Target, ribosome hibernation promoting factor from unclassified Planctomycetota (possibly a single domain): MNLQLTCRYGELSDAVREYATRKAERLERRFDGIHGVEMILGVEGGKPKVEIIVSAVRGQKCVAGVTHEDLFGAIDLVVDKIDRQLKRLKDRLHEHHGKRPEPPAQTEE

Starting antibody Fv, numbered sequentially along each chain: VH: QVQLVQSGAEVKKPGASVKVSCETSGYTLTNYAMSWVRQAPGHGLEWMGWIHPKLDVTNYAQKLQGRVTMTTDTSTSTAYMELRSLRSDDTAVYYCARVEDNSRALDYWGQGTLVTVSS VL: DIQMTQSPSSVSASVGDRVTITCRASQGISKSLAWFQHKPGKAPKLLIYAASSLQSGVPSRFSGSGSGTDFTLTISSLQPEDFATYYCQQGSSSSLTFGQGTRLEIK

A model of the two together, with the target as the first chain:
Amino acid sequence: MNLQLTCRYGELSDAVREYATRKAERLERRFDGIHGVEMILGVEGGKPKVEIIVSAVRGQKCVAGVTHEDLFGAIDLVVDKIDRQLKRLKDRLHEHHGKRPEPPAQTEE
Amino acid sequence: QVQLVQSGAEVKKPGASVKVSCETSGYTLTNYAMSWVRQAPGHGLEWMGWIHPKLDVTNYAQKLQGRVTMTTDTSTSTAYMELRSLRSDDTAVYYCARVEDNSRALDYWGQGTLVTVSS
Amino acid sequence: DIQMTQSPSSVSASVGDRVTITCRASQGISKSLAWFQHKPGKAPKLLIYAASSLQSGVPSRFSGSGSGTDFTLTISSLQPEDFATYYCQQGSSSSLTFGQGTRLEIK
């Protein structure tokens, strides 16, 4: 899995890198066809903000963003949001012709 | 109102260390990066680095790598900058300045701390 | 690092004059540029952020313009209290860089 971590303020600590890596690896274990994960860490309104982009098979991409009082909390929440999107995407890709499609995931927030 | 109040002037010998404090009020210290900037006599402003406590990030100017440490103490709302292995060309006024998170402009500054390094 | 070059290095002007100071970045920084006023014995003061946005409490005679690599600070009608050194600052990368400064002297 290609994991790219960037921060708008410089190099992330080993602790943050390890935490984000473990969370991204959970996504790979739960969903086949993930080619890359990008996390962008910054701030919005004085709170940690984490954006995540997951590149999947057939050119599919899932995007989510979260702000939270705590950085690890923001990582947890954004990964949970992307996990739900990936589940809905997987379900939609496995639908047979003639079935009613499942509605697309709502934007978070 | 946002206020940054720095520790007093210091006189040091070459090879010593200095630790300048920056006590903040009027905002939550951990919500913004804190930058440190210095100005040597007859010179312009020089960025030394910054720390963002909530992102767990420190980033130091390349020429100071290995000699500078920036920390915060949330319980006292205070940021610190420690410069080690002092040289005479480290004589400067040292400022703390808050980094605004959208523009990254230094919107609030401490009053400055003169550090003199002389043998 | 992104290098910031100011010109002129110094300027002498009279009260009431229009003064223009320029700042050039070594690479594109979009609008991530701030301007500061620095007087002896005082901390620097933010004047302009995001290239053209006036900081609260700053007189409207100060204005900023530019995008990309070329930026300008303008004082439309110079006042005696505007004697100072002016610095530009980029905030586009994960580090900050200042210009070398422009000293404004009042005739």

All structures and effects reported here are computed predictions, not measurements.

## Variant 1

Heavy-chain W50→I yields a binder predicted to grip the target far less firmly than the starting sequence. The CDR-H2 tryptophan packs against target Y9 and hydrogen-bonds to its backbone. Isoleucine has neither a ring nor a side-chain donor, which may explain why no reliable complex emerges.

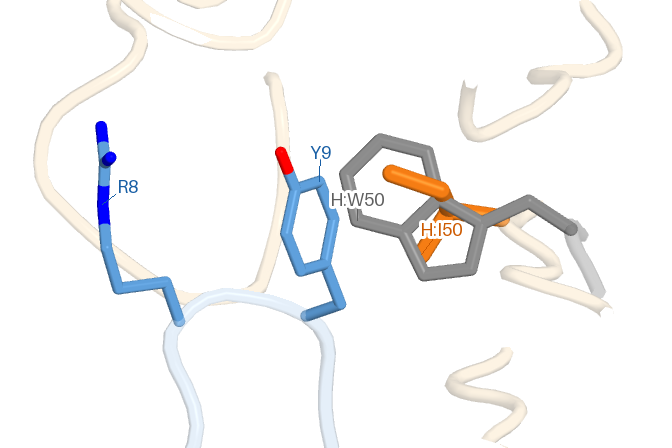
Heavy-chain W50→I beside target R8 and Y9, with the old side chain gray, the new one orange and target residues blue. Dashes in these pictures mark polar contacts in a single prediction; only those that persist from model to model count as bonds in the text.

## Variant 2

The heavy-chain V57→N variant is thought to be much less able to bind. This CDR-H2 valine rests against target loop residues Y9, G10 and L12. Asparagine leaves the binding mode uncertain, perhaps because its polar amide suits this largely nonpolar patch poorly.

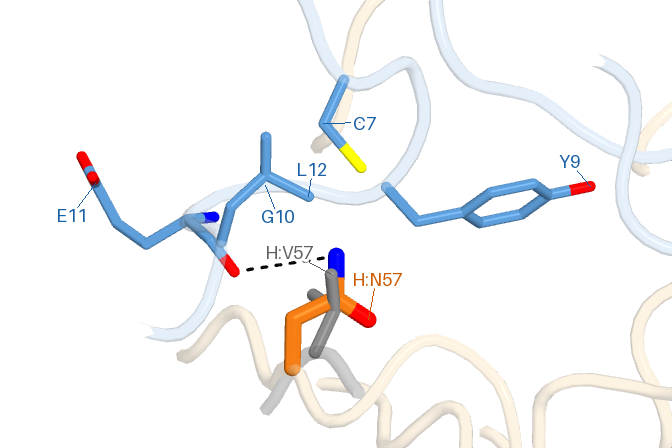
Heavy-chain V57→N with target C7 and Y9 to L12.

## Variant 3

Once heavy-chain V57→F is in the sequence, modelled affinity is far lower. Phenylalanine is nonpolar, yet no dependable placement is found. The space beside target Y9, G10 and L12 may be too tight for a ring.

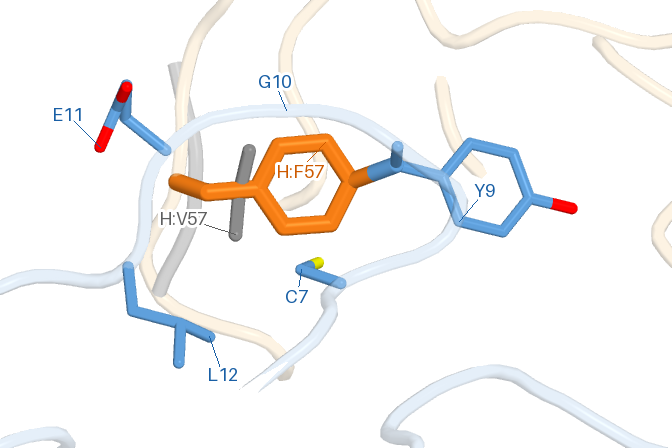
Heavy-chain V57→F with target C7 and Y9 to L12.

## Variant 4

Heavy-chain D56→L gives approximate parity in predicted affinity and is not adopted. The CDR-H2 aspartate hydrogen-bonds to target S13, whereas leucine packs against target F72. Heavy-chain D101 also loses its hydrogen bonds to the backbone of target G45 and G46. The new nonpolar contact may offset these losses.

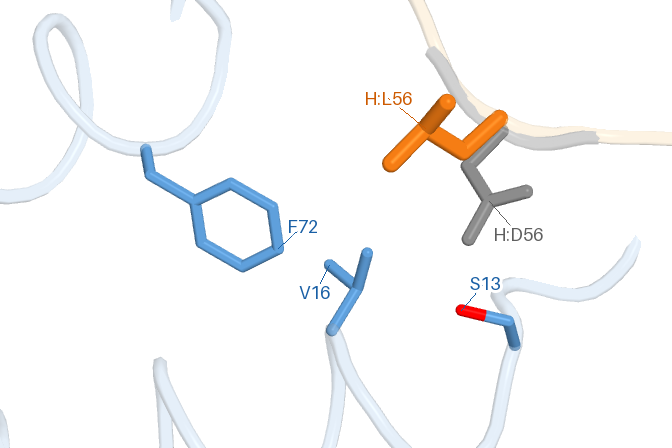
Heavy-chain D56→L with target S13, V16 and F72.

## Variant 5

For heavy-chain V57→S, computed binding is much weaker than that of the parent sequence, and the complex cannot be modelled with confidence. Serine is small and polar, so it probably cannot replace valine's packing against target Y9, G10 and L12.

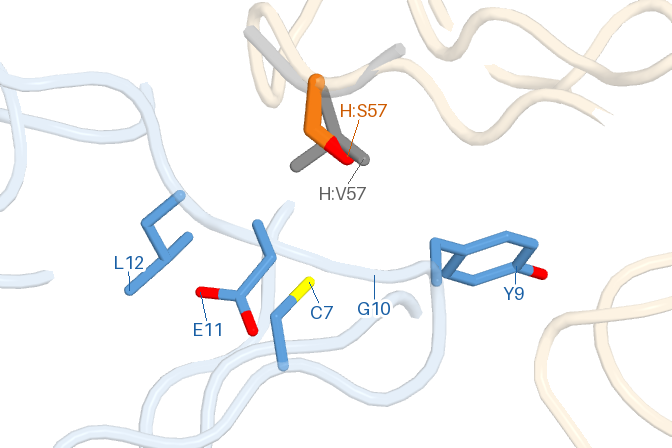
Heavy-chain V57→S, overlaid on the parent pose, with target C7 and Y9 to L12.

## Variant 6

Heavy-chain R104→Y yields a binder predicted to hold the target more firmly, and it becomes the parent sequence. Tyrosine retains this CDR-H3 position's packing against target R8 and Y9 but gives up arginine's hydrogen bond to the R8 backbone. The backbones of light-chain G91 and S93 gain hydrogen bonds to R8. Removing a positive charge beside the target arginine may help it settle against CDR-L3.

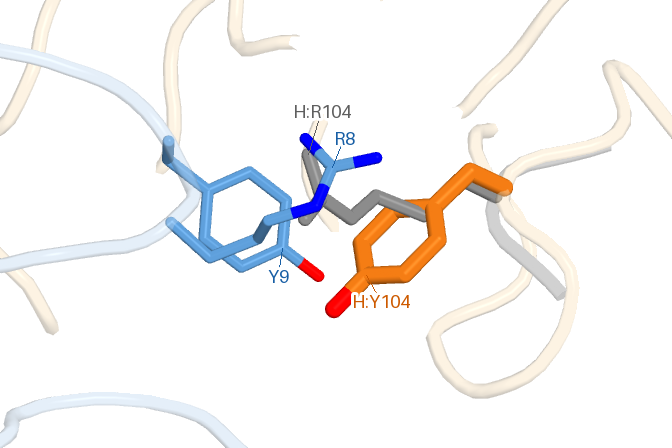
Heavy-chain R104→Y with target R8 and Y9.

## Variant 7

The light-chain S92→Y variant is thought to bind about as well as the parent sequence, which is retained. Both residues hydrogen-bond to target R8 through the CDR-L3 backbone. The ring adds no contact, consistent with the side chain mattering little here.

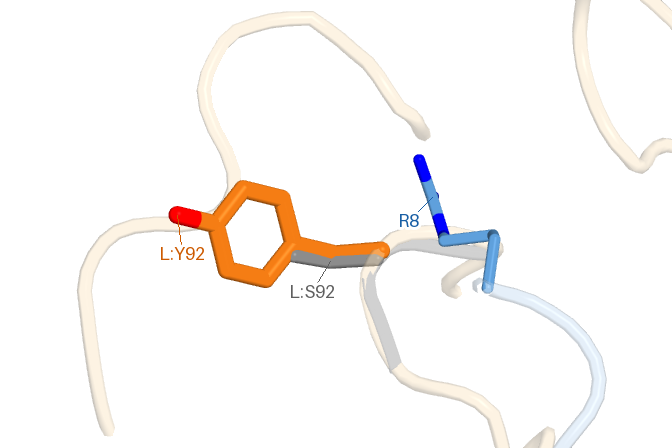
Light-chain S92→Y with target R8.

## Variant 8

With heavy-chain V57→I in place, expected affinity is essentially unchanged, and valine stays. Isoleucine preserves the packing against target Y9, G10 and L12 and also reaches C7. Given the losses with asparagine, phenylalanine and serine, the site appears to favor a compact, branched, nonpolar side chain.

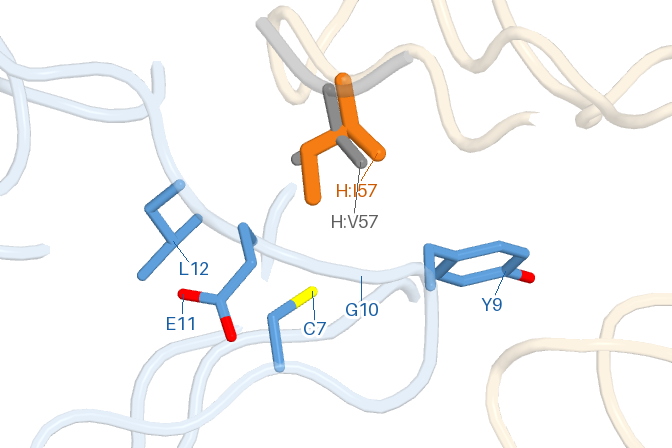
Heavy-chain V57→I with target C7 and Y9 to L12.

## Variant 9

Light-chain S93→Y brings a predicted loss of affinity. The backbone hydrogen bond to target R8 survives, but neighboring light-chain S94 no longer packs against target Y9. The bulky ring may shift this part of CDR-L3.

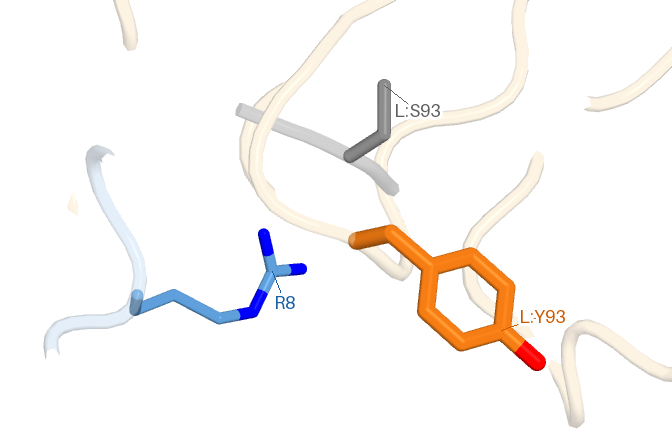
Light-chain S93→Y with target R8.

## Variant 10

For heavy-chain P53→T, computed binding is stronger than that of the parent sequence, and the replacement is carried forward. Neither residue touches the target consistently, so contacts do not explain the gain. Releasing proline's backbone constraint might help CDR-H2 position the flanking heavy-chain H52, K54 and L55.

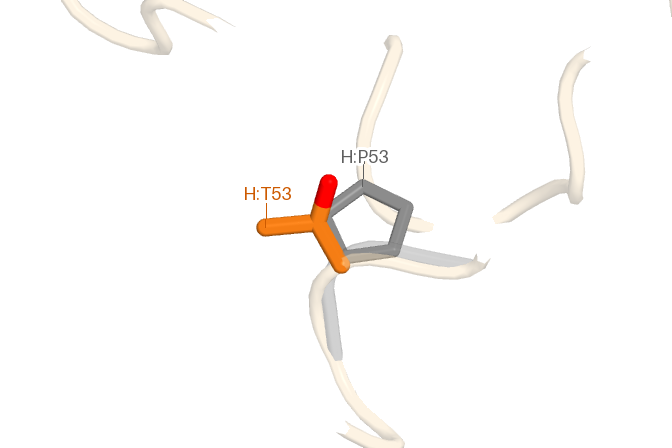
Heavy-chain P53→T, with no target residue close enough to be drawn.

## Variant 11

Heavy-chain Y104→G yields a binder predicted to grip far less firmly than the parent sequence. Tyrosine packs against target R8 and Y9, while glycine only grazes R8. Light-chain S92 and S93 lose their backbone hydrogen bonds to R8, and light-chain S94 loses contact with Y9.

New contacts, from heavy-chain N59 to target G10 and from the heavy-chain D101 backbone to R8, do not compensate. The ring seems to support the light-chain interactions as well as its own.

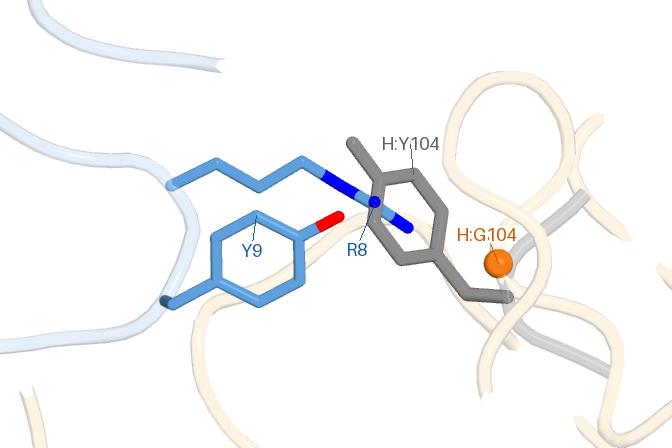
Heavy-chain Y104→G with target R8 and Y9.

## Variant 12

The heavy-chain D56→G variant is thought to be far less able to bind, and no reliable complex is obtained. Glycine cannot make aspartate's hydrogen bond to target S13, but leucine is tolerated without it. The likelier causes are added loop flexibility or the absence of any substitute contact.

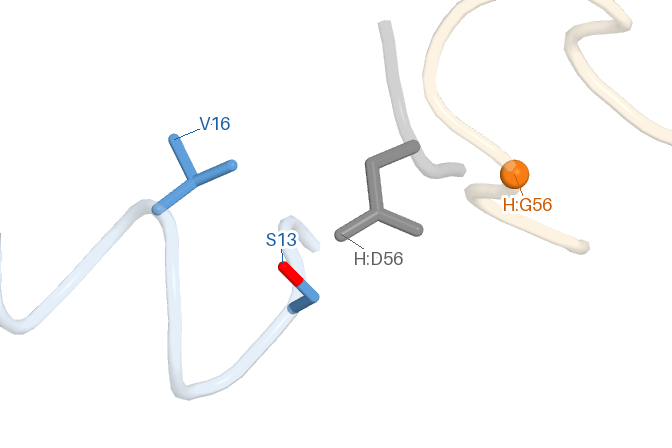
Heavy-chain D56→G, overlaid on the parent pose, with target S13 and V16.

## Variant 13

Once heavy-chain L55→T is introduced, modelled affinity is much lower and the binding mode becomes uncertain. This CDR-H2 leucine nestles among target Y9, strand residues G42, V43 and P48, and helix residue L71. The shorter, more polar threonine probably cannot fill that hydrophobic site.

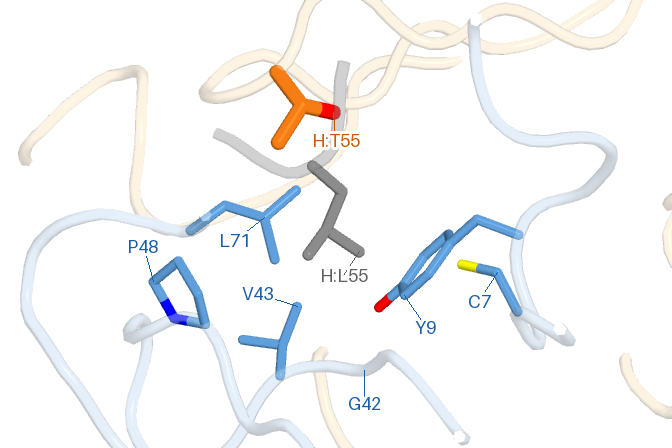
Heavy-chain L55→T, overlaid on the parent pose, with target C7, Y9, G42, V43, P48 and L71.

## Variant 14

Heavy-chain D56→N leads to a predicted drop in affinity. Asparagine keeps the hydrogen bond to target S13, so the contacts leave the result unexplained. Aspartate's charge may contribute, although the neutral leucine, which reaches target F72, shows that it is not indispensable.

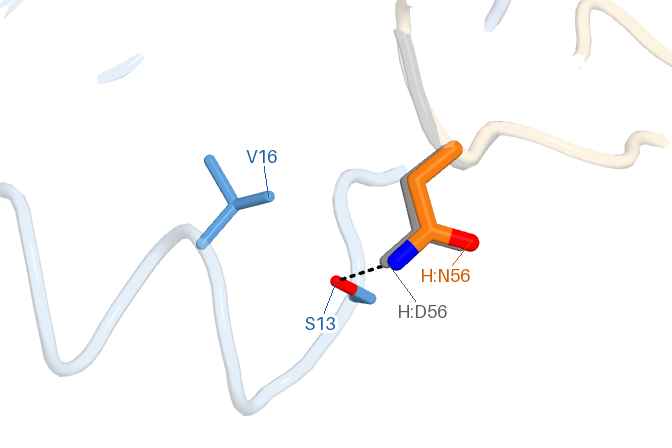
Heavy-chain D56→N with target S13 and V16.

## Variant 15

For heavy-chain K54→R, computed binding is weaker than that of the parent sequence. Both side chains pack against target P48 from CDR-H2, but lysine forms a salt bridge with target E69, whereas arginine hydrogen-bonds to the E69 backbone. The charge is conserved, so the longer, broader arginine may simply be poorly placed to meet the carboxylate.

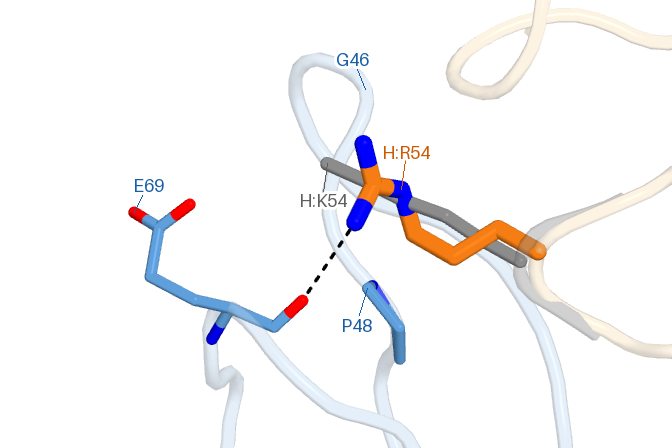
Heavy-chain K54→R with target G46, P48 and E69.

## Variant 16

Light-chain S92→Y, now tested with heavy-chain T53 present, yields a binder predicted to grip about as firmly as the parent sequence. The backbone hydrogen bond to target R8 again persists without any added contact, and serine is kept.

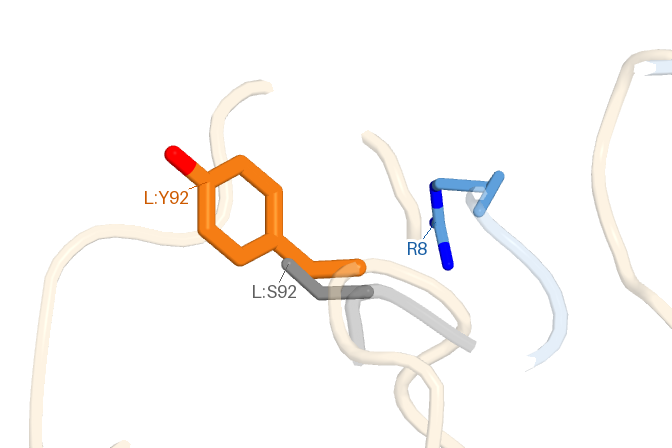
Light-chain S92→Y with target R8.

## Variant 17

The heavy-chain W50→Q variant is thought to be less able to bind and is not adopted. Glutamine retains the hydrogen bond to the target Y9 backbone but loses tryptophan's packing against that residue. Heavy-chain V57 and N59 gain contacts with target E11 and G10, respectively, while the heavy-chain K54 salt bridge to E69 and the light-chain S93 hydrogen bond to R8 disappear.

The decline is milder than with isoleucine, albeit in a different parent sequence, suggesting that both the donor and the ring contribute.

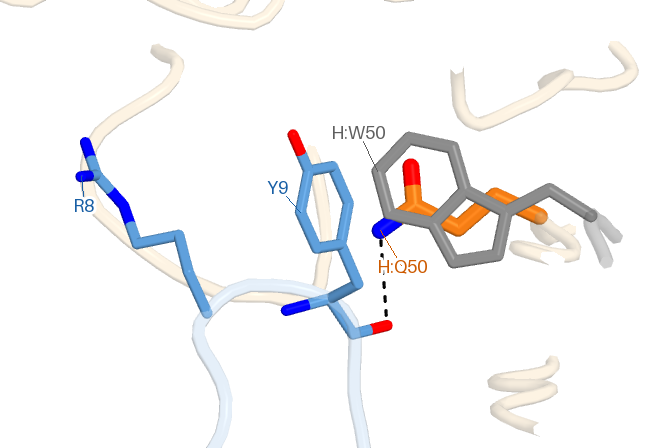
Heavy-chain W50→Q with target R8 and Y9.

## Final design

The best design carries heavy-chain P53→T + R104→Y. It has a confidently modelled interface and is predicted to bind far better than the starting sequence.

Final sequence: VH: QVQLVQSGAEVKKPGASVKVSCETSGYTLTNYAMSWVRQAPGHGLEWMGWIHTKLDVTNYAQKLQGRVTMTTDTSTSTAYMELRSLRSDDTAVYYCARVEDNSYALDYWGQGTLVTVSS VL: DIQMTQSPSSVSASVGDRVTITCRASQGISKSLAWFQHKPGKAPKLLIYAASSLQSGVPSRFSGSGSGTDFTLTISSLQPEDFATYYCQQGSSSSLTFGQGTRLEIK

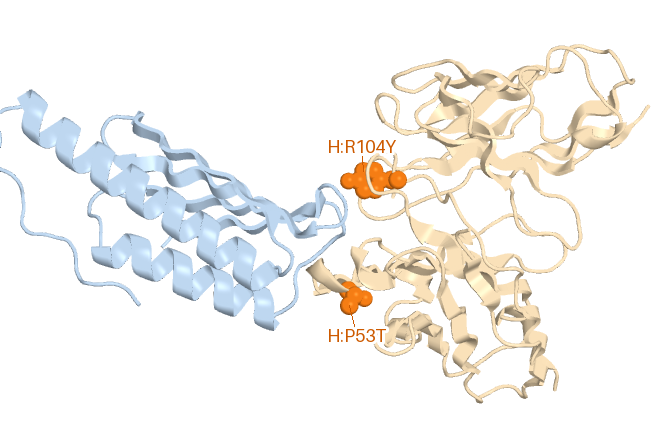
The final complex, with the target pale blue, the binder pale orange and side chains that differ from the start as orange spheres.

The predictions favor a binder that encloses the target loop around R8 and Y9. Y9 is surrounded by heavy-chain A33, W50, H52, L55, V57 and Y104 and light-chain S94, while the backbone of light-chain G91 to S93 holds R8. Heavy-chain position 50 does best with an aromatic hydrogen-bond donor, and position 104 with tyrosine rather than arginine or glycine.

Elsewhere on the heavy chain, the models prefer leucine at 55 for the hydrophobic site, valine or isoleucine at 57, and lysine at 54 to pair with target E69. Position 56 accepts aspartate or leucine, and threonine outperforms proline at 53 without a steady target contact.

The replacements to avoid, by these predictions, are those that shrink the side chain at heavy-chain 50, 55 or 104, put a polar or aromatic group at 57, glycine or asparagine at 56, or arginine at 54. On the light chain, tyrosine is tolerated without benefit at 92 and disfavored at 93.